# Nanobody edits against a SPOR domain-containing protein

Target, a SPOR domain-containing protein from Betaproteobacteria: MAPPAPAPESREAEAGAKGLESRFSAGLALLEATSGPRYVVQLMMTDARDPAYIQAYLAEATRTLRPEDLFLYPSGSGDSPKVGVLYGAFQTRKEATEAMAALPANLRQFRPYVRAVESVRNDLRRRTPA

Starting nanobody (numbered sequentially, not by an antibody scheme): QVQLQESGGGLVQAGGSLRLTCALSERISSVDTLGWFRQPPGKEREFVASLIVDVGFKHYTDSVKGRFTISRDNAENTLYLQMNSLKTEDTAVYYCAASNYGLTRKSERYDYWGQGTQVTVSS

Predicted starting complex, target first:
Amino acid sequence: MAPPAPAPESREAEAGAKGLESRFSAGLALLEATSGPRYVVQLMMTDARDPAYIQAYLAEATRTLRPEDLFLYPSGSGDSPKVGVLYGAFQTRKEATEAMAALPANLRQFRPYVRAVESVRNDLRRRTPA
Amino acid sequence: QVQLQESGGGLVQAGGSLRLTCALSERISSVDTLGWFRQPPGKEREFVASLIVDVGFKHYTDSVKGRFTISRDNAENTLYLQMNSLKTEDTAVYYCAASNYGLTRKSERYDYWGQGTQVTVSS
């Protein structure tokens, strides 16, 4: 039994299994927008083949952050697929930097950093056209 | 180059079920995203469902959520769409597609397409 036991019930349960699906869908919407936020905070990157760890991470993060401010996206491929966790959606780098600086200590452990949304979009490309 | 071939379409009564199959000429791991699209009569092609290959995450358009299931068999290089509780509005040509882009619902991001299979749902 890998997943952690949730502490408060409804928010953490919602962030569990349904939360992964919801957060990938939110990531899809964020990254496909043609006119929208330009910056995010990258919280962490982890192995795509361990969804229980990602679920536990989201459950912990939503103790202090709103679930709607967290986004998942796939990165890498082949032998080492990854999933990235993004926080927030900001128009300016300054806003993203301030939001990152306000993160609680437990969410800073993977050394979060500010990214342009376009840089995240570049991670979605796997292959060069033939 | 990935080639895709749909099969399993046909005529079915409303409330019925149908399973579409898409055979890939290459291993599923050679692409980033697999998807199903459909084109209803007289309308533009629209997104139905997708599967992110390396993560296994599945996404569905709202009108099919809970009724349709996308799945795959890696050993057989095959993508499926199980369609339950079919409605007349599900009548369309269904296309399978594959993408070298890691997360997308946009048809222009899909690089490889099948020729389509007709699904007709009668009342």
């Amino acid at each position: 039994m890998a997943p952690p036991a949730p502490a408060p019930e409804s928010r953490e349960a919602e962030a569990g299994a349904k939360g992964l699906e919801s957060r990938f869908s939110a990531g899809l919407a964020l990254l496909e927008a043609t006119s929208g936020p330009r910056y995010v905070v990258q919280l962490m990157m982890t192995d795509a083949r361990d969804p229980a760890y990602i679920q536990a991470y989201l459950a912990e993060a939503t103790r202090t952050l709103r679930p709607e401010d967290l986004f998942l996206y796939p990165s890498g491929s082949g032998d080492s697929p990854k999933v990235g966790v993004l926080y927030g959606a900001f128009q300016t780098r300054k806003e993203a930097t301030e939001a990152m600086a306000a993160l609680p200590a437990n969410l800073r452990q993977f050394r979060p950093y500010v990214r342009a949304v376009e840089s995240v979009r570049n991670d979605l490309r796997r292959r060069t056209p033939a | 180059q990935v080639q895709l071939q749909e099969s399993g379409g046909g005529l079915v009564q409303a409330g019925g079920s149908l399973r579409l199959t898409c055979a890939l000429s290459e291993r599923i791991s050679s692409v980033d995203t697999l998807g199903w699209f459909r084109q209803p009569p007289g309308k533009e092609r629209e997104f139905v469902a997708s599967l992110i290959v390396d993560v296994g995450f599945k996404h569905y358009t709202d009108s099919v959520k809970g009724r349709f299931t996308i799945s795959r068999d890696n050993a057989e290089n095959t993508l499926y769409l199980q369609m339950n509780s079919l409605k007349t509005e599900d009548t369309a040509v269904y296309y399978c597609a594959a993408s070298n882009y890691g997360l997308t619902r946009k048809s222009e991001r899909y690089d490889y397409w099948g020729q389509g299979t007709q699904v007709t749902v009668s009342s």

Nothing here is measured: all structures and all changes in binding are computed predictions.

## His59 to Ile and Lys106 to His

Editing the starting nanobody, the first template, from His59 to Ile and Lys106 to His lowers predicted affinity. In the template, His59 of CDR2 hydrogen-bonds to target Ser25 and touches Leu28 on the same helix, while Lys106 of CDR3 hydrogen-bonds to the backbone of target Glu32. Isoleucine has no polar side-chain group and histidine lacks lysine's reach, but the variant has no reliable pose in which to check either effect.

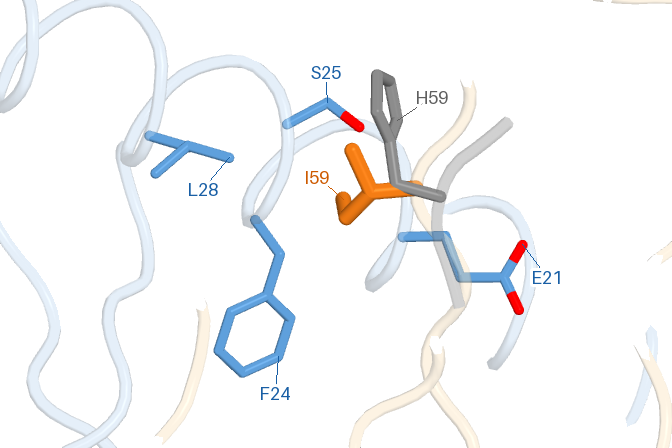
His59 to Ile near target Ser25 and Leu28, with the old side chain gray, the new one orange and target residues blue. In every panel, a dashed line is a polar contact in that particular model; only those that persist from model to model count as bonds in the text.

## Val55 to Leu and Phe57 to Thr

With Val55 to Leu and Phe57 to Thr, the nanobody is predicted to bind worse. These CDR2 residues both cover target Phe24, with Val55 also reaching Ala48 and Phe57 reaching Glu21. The variant's placement is uncertain; a longer leucine or the missing ring could disturb this hydrophobic cluster.

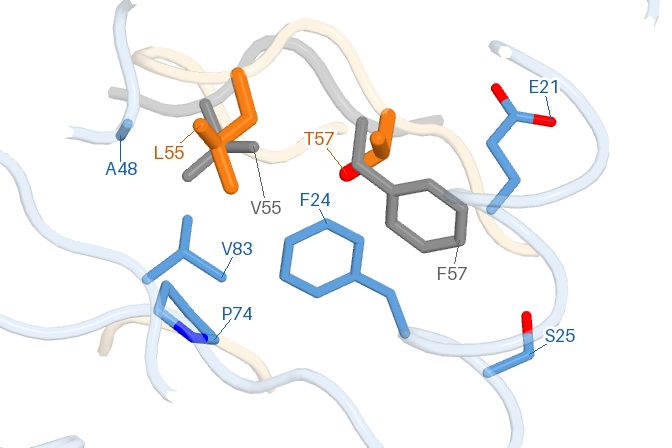
Val55 to Leu and Phe57 to Thr near target Glu21, Phe24 and Ala48.

## Lys58 to Thr and Arg109 to Asp

Predicted affinity falls for Lys58 to Thr with Arg109 to Asp, and no dependable pose emerges. Binder Lys58 only grazes target Glu21 and Arg109 has no stable partner, so the template's contacts do not explain the decline.

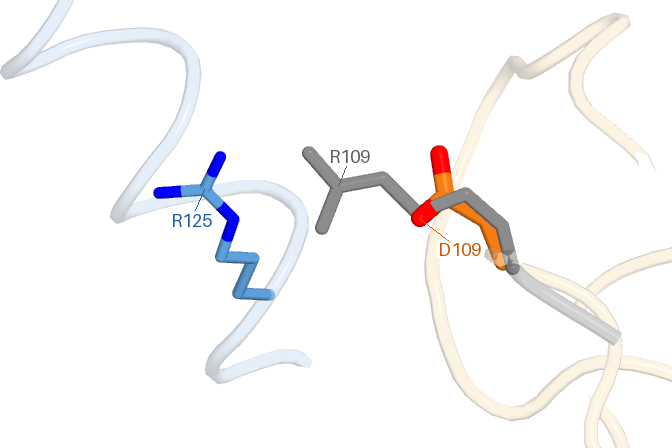
Arg109 to Asp, shown with target Arg125.

## Ile52 to Thr and Asp54 to Ala

Ile52 to Thr together with Asp54 to Ala raises predicted affinity sharply. Before and after, these CDR2 positions rest against target Pro74 and Pro81, respectively. Removing a charge beside a nonpolar proline ring may help, although the edits cannot be separated. Binder His59 loses its hydrogen bond to target Ser25, which therefore seems dispensable. This variant becomes the template.

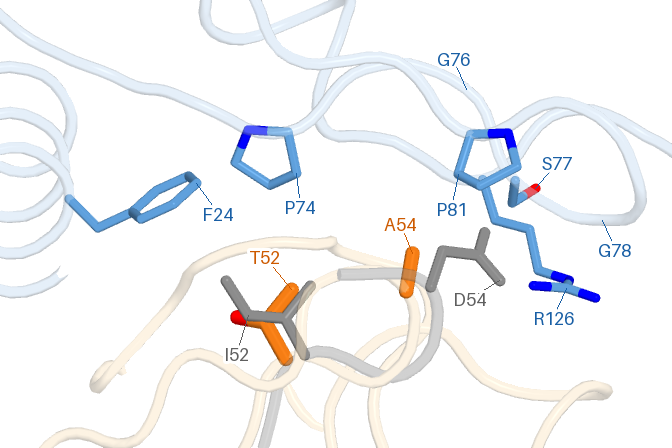
Ile52 to Thr and Asp54 to Ala near target Pro74 and Pro81.

## Asp32 to Tyr and Arg105 to Gln

A variant carrying Asp32 to Tyr and Arg105 to Gln is predicted to bind far worse and cannot be placed reliably. In the template, Asp32 of CDR1 forms a salt bridge with target Arg126, and Arg105 of CDR3 forms another with target Glu32. Neutral replacements can preserve neither.

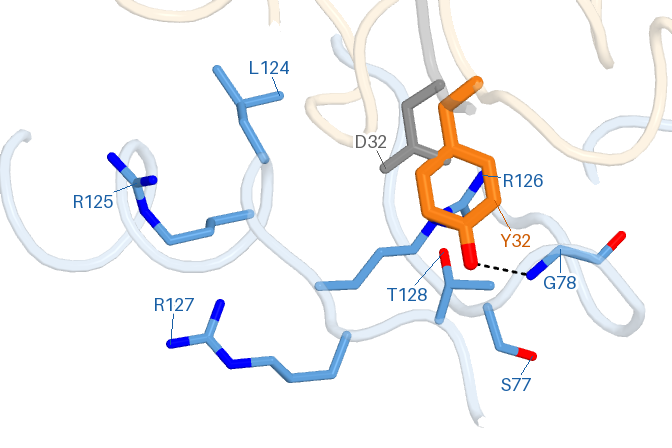
Asp32 to Tyr near target Arg126 and its neighbors.

## Ser29 to Asp and Leu103 to His

Pairing Ser29 to Asp with Leu103 to His causes a large fall in predicted affinity and leaves the pose unresolved. Binder Ser29 has no lasting contact in this template, whereas Leu103 of CDR3 sits among target Leu28, Pro74 and Leu124. A polar imidazole probably suits that nonpolar pocket poorly, though the aspartate may contribute.

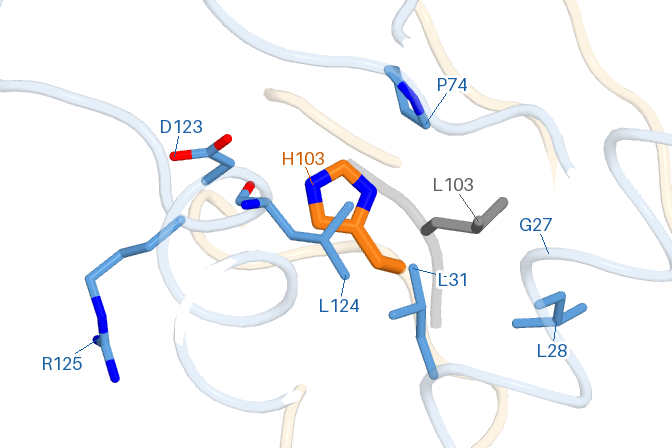
Leu103 to His, overlaid on the template's pose, near target Leu28, Pro74 and Leu124.

## Thr52 to Pro and Val55 to Ser

After Thr52 to Pro and Val55 to Ser, predicted affinity drops steeply, with no trustworthy pose. Proline could distort CDR2 where Thr52 meets target Pro74, and serine offers less hydrophobic surface than valine to target Phe24.

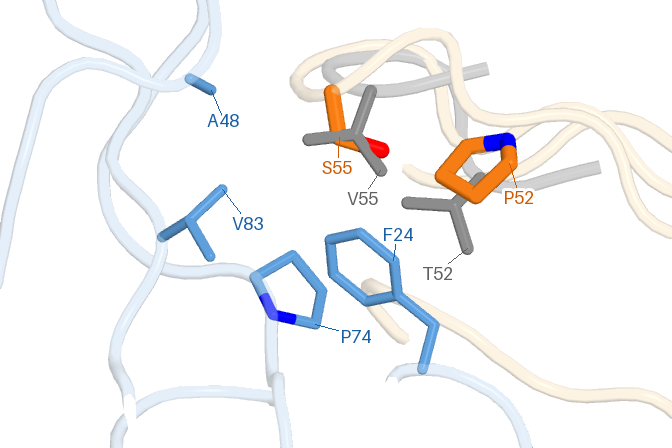
Thr52 to Pro and Val55 to Ser near target Phe24 and Pro74.

## Asp32 to Thr and Arg105 to Gln

The combination of Asp32 to Thr and Arg105 to Gln is predicted to bind much worse, and its position is uncertain. The charges facing target Arg126 and Glu32 are again removed. A small residue at binder position 32 does not rescue the pair, so tyrosine's bulk is unlikely to be the whole explanation for the earlier decline.

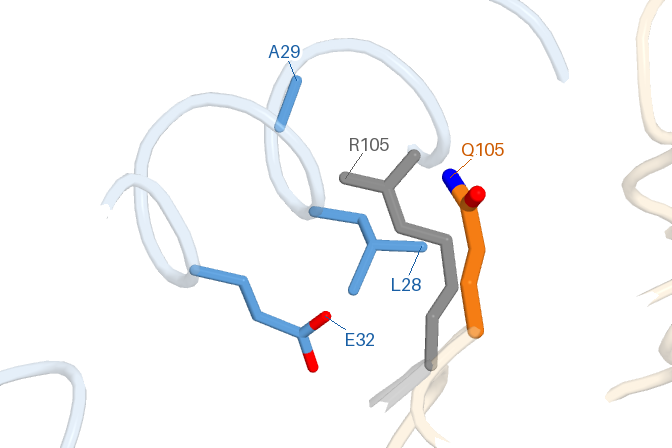
Arg105 to Gln near target Leu28, Ala29 and Glu32.

## Phe57 to Asp and His59 to Leu

Predicted affinity falls greatly with Phe57 to Asp and His59 to Leu. In the template, Phe57 lies along target Glu21, Phe24 and Ser25, and His59 touches target Leu28. No pose is well supported, but aspartate would replace aromatic packing with a negative charge near the target's glutamate, a plausible penalty.

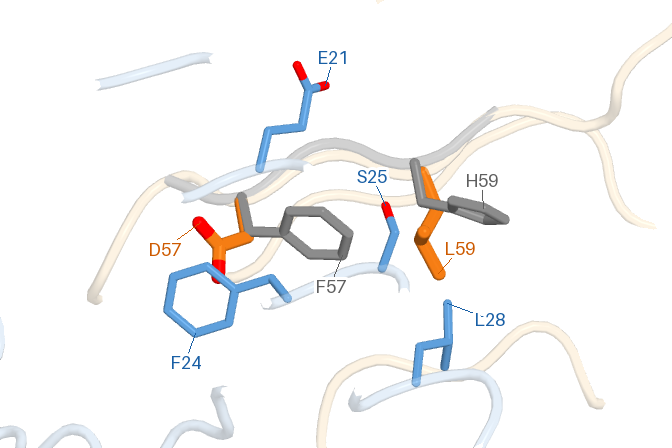
Phe57 to Asp and His59 to Leu, overlaid on the template's pose, near target Glu21, Phe24, Ser25 and Leu28.

## Val31 to Pro and Val55 to Leu

Val31 to Pro with Val55 to Leu gives far lower predicted affinity and no settled pose. Binder Val31 makes no persistent contact here, but proline could reshape CDR1 next to Asp32. Leucine may also fit against target Phe24 less well than valine does.

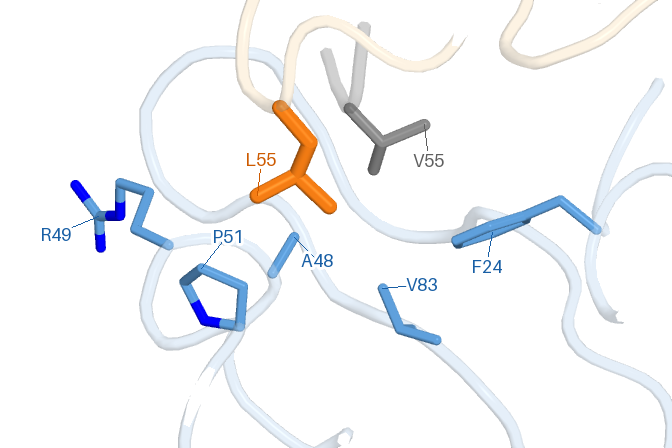
Val55 to Leu near target Phe24, Ala48 and Val83.

## Arg105 to Trp

On its own, Arg105 to Trp lowers predicted affinity. Tryptophan keeps the contact with target Leu28 and the backbone hydrogen bond to Glu32, and adds packing against Ala29, but loses the salt bridge. Binder Arg109 now pairs with target Glu32. That substitute and the extra packing apparently do not make up for arginine at position 105.

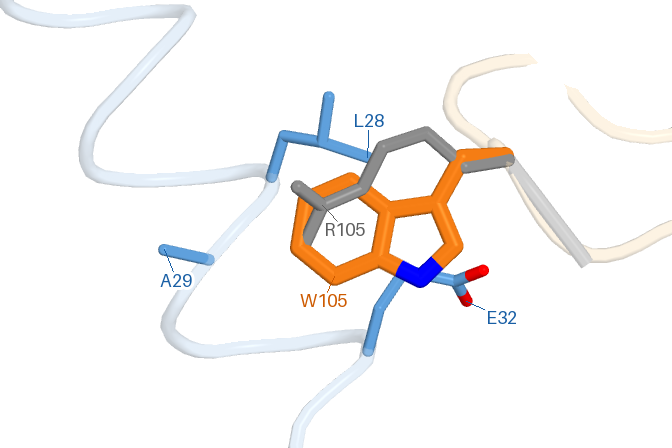
Arg105 to Trp near target Leu28, Ala29 and Glu32.

## Ala54 to Ser

The single edit Ala54 to Ser is predicted to bind better. Both residues touch target Pro81 and no new hydrogen bond to the target appears, so the contacts leave the gain unexplained. Ser54 is carried into the template.

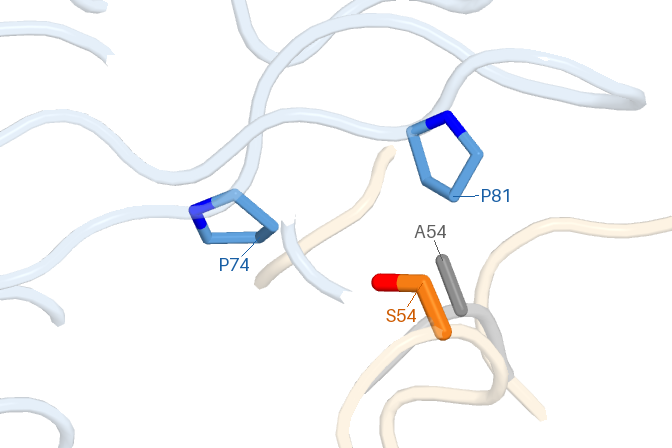
Ala54 to Ser near target Pro74 and Pro81.

## Asp32 to Tyr

With Asp32 to Tyr alone, predicted affinity falls sharply. Tyrosine still lies against target Arg126 but cannot form aspartate's salt bridge. Since binder Arg105 is intact, this edit is costly by itself, most likely because of the missing charge.

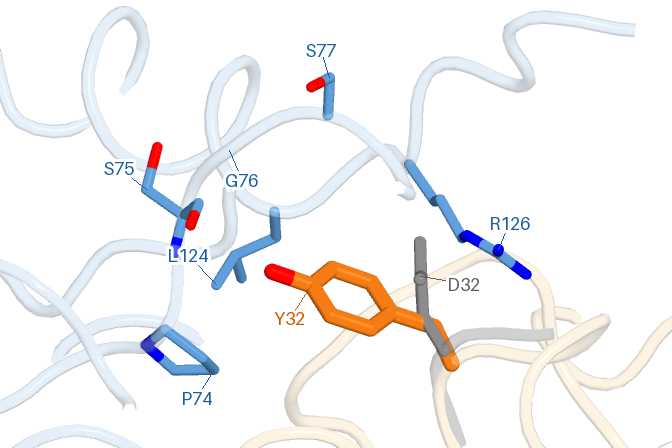
Asp32 to Tyr near target Leu124 and Arg126.

## Lys58 to Arg and Leu103 to Phe

Predicted affinity rises with Lys58 to Arg and Leu103 to Phe. Phenylalanine keeps leucine's contacts with target Leu28, Tyr73, Pro74 and Leu124, and also reaches Phe24, Gly27 and Leu31 on the helix. Neither residue at binder position 58 engages the target consistently. Fuller occupation of the pocket is a plausible cause, but neither edit is tested alone. Both enter the template.

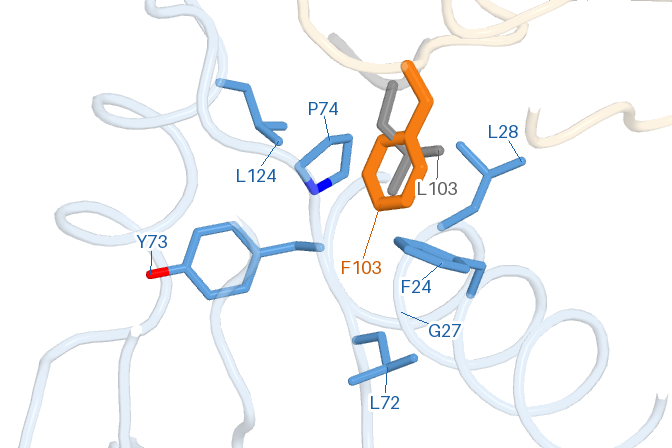
Leu103 to Phe among target Phe24, Gly27, Leu28, Tyr73, Pro74 and Leu124.

## Val55 to Trp

The Val55 to Trp variant is predicted to bind far worse and lacks a credible pose. Valine fits against target Phe24 and Ala48, where an indole may be too large. Together with the paired leucine and serine edits, this suggests a preference for a compact hydrophobic residue.

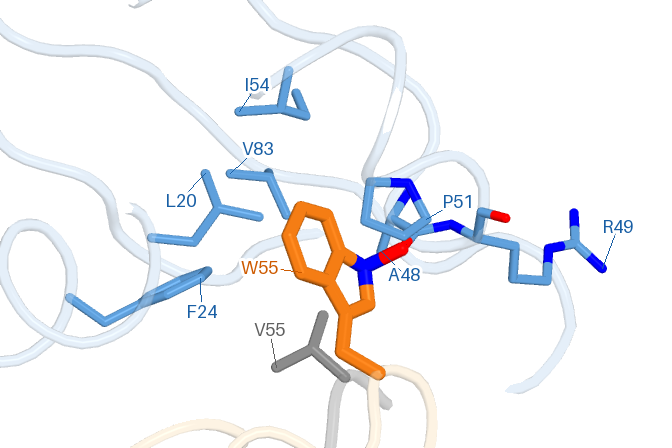
Val55 to Trp near target Phe24, Ala48 and Val83.

## Ser29 to Thr and Phe103 to His

A steep fall in predicted affinity follows Ser29 to Thr and Phe103 to His, and the binding mode is unclear. Ser29 now hydrogen-bonds to target Arg126 through its backbone, which threonine could also do. Histidine in the hydrophobic pocket is the likelier cause, though both variants containing it also alter binder position 29.

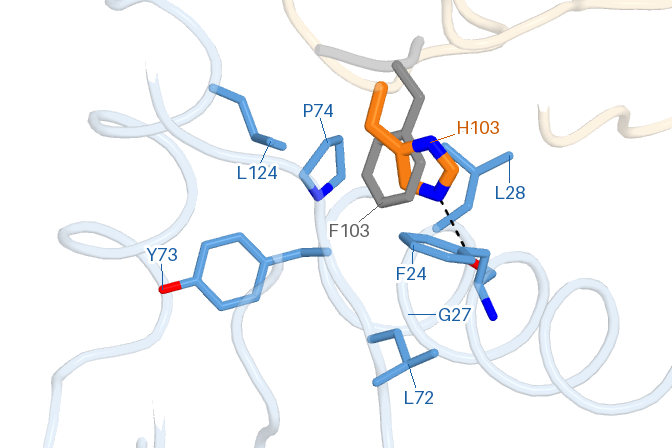
Phe103 to His among target Phe24, Leu28, Pro74 and Leu124.

## Phe57 to Trp

Phe57 to Trp greatly reduces predicted affinity, leaving no reliable placement. The template's phenyl ring lies against target Glu21, Phe24, Ser25 and Leu28. Larger tryptophan fares poorly, as do the pairs containing smaller threonine or aspartate, so the ring's particular size and shape probably matter.

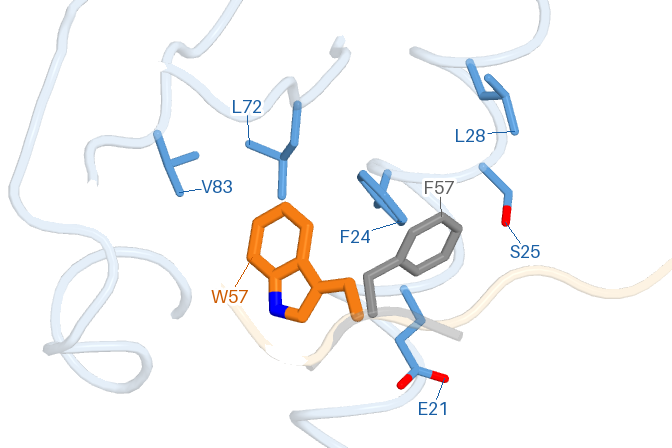
Phe57 to Trp near target Glu21, Phe24, Ser25 and Leu28.

## Final design and target preferences

The best design carries Ile52 to Thr, Asp54 to Ser, Lys58 to Arg and Leu103 to Phe. It has a confidently modelled interface and is predicted to bind far better than the starting nanobody.

Final sequence: QVQLQESGGGLVQAGGSLRLTCALSERISSVDTLGWFRQPPGKEREFVASLTVSVGFRHYTDSVKGRFTISRDNAENTLYLQMNSLKTEDTAVYYCAASNYGFTRKSERYDYWGQGTQVTVSS

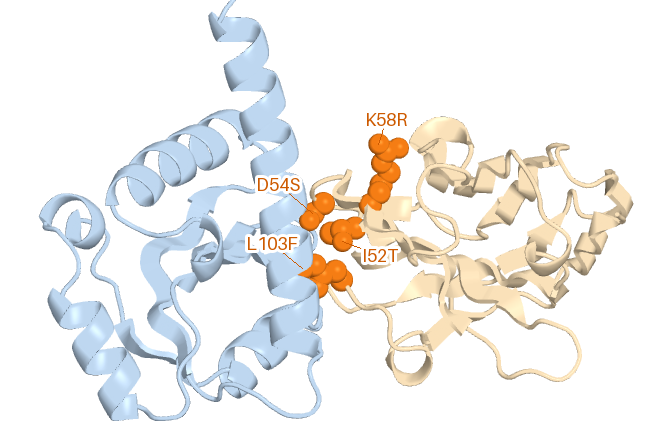
The final complex, with the target pale blue, the nanobody pale orange and side chains that differ from the start as orange spheres.

The predictions favor a hydrophobic center flanked by charge pairs. Binder position 103 suits a nonpolar residue, phenylalanine in the best design, in the pocket lined by target Leu28, Pro74 and Leu124. Binder Val55 and Phe57 cover target Phe24, while small, uncharged Thr52 and Ser54 meet target Pro74 and Pro81.

On one flank, the predictions favor binder Asp32 opposite target Arg126. On the other, they favor binder Arg105 opposite target Glu32, joined in the final model by Thr104 and Arg109. Binder Asn100 and Gly102, never edited, add backbone hydrogen bonds to target Arg126 and Leu124.

The edits to avoid are those that remove the charge at binder position 32 or 105, or place tryptophan at 55 or 57. Histidine at 103 and proline at 31 or 52 also look unfavorable, though they are seen only in paired edits.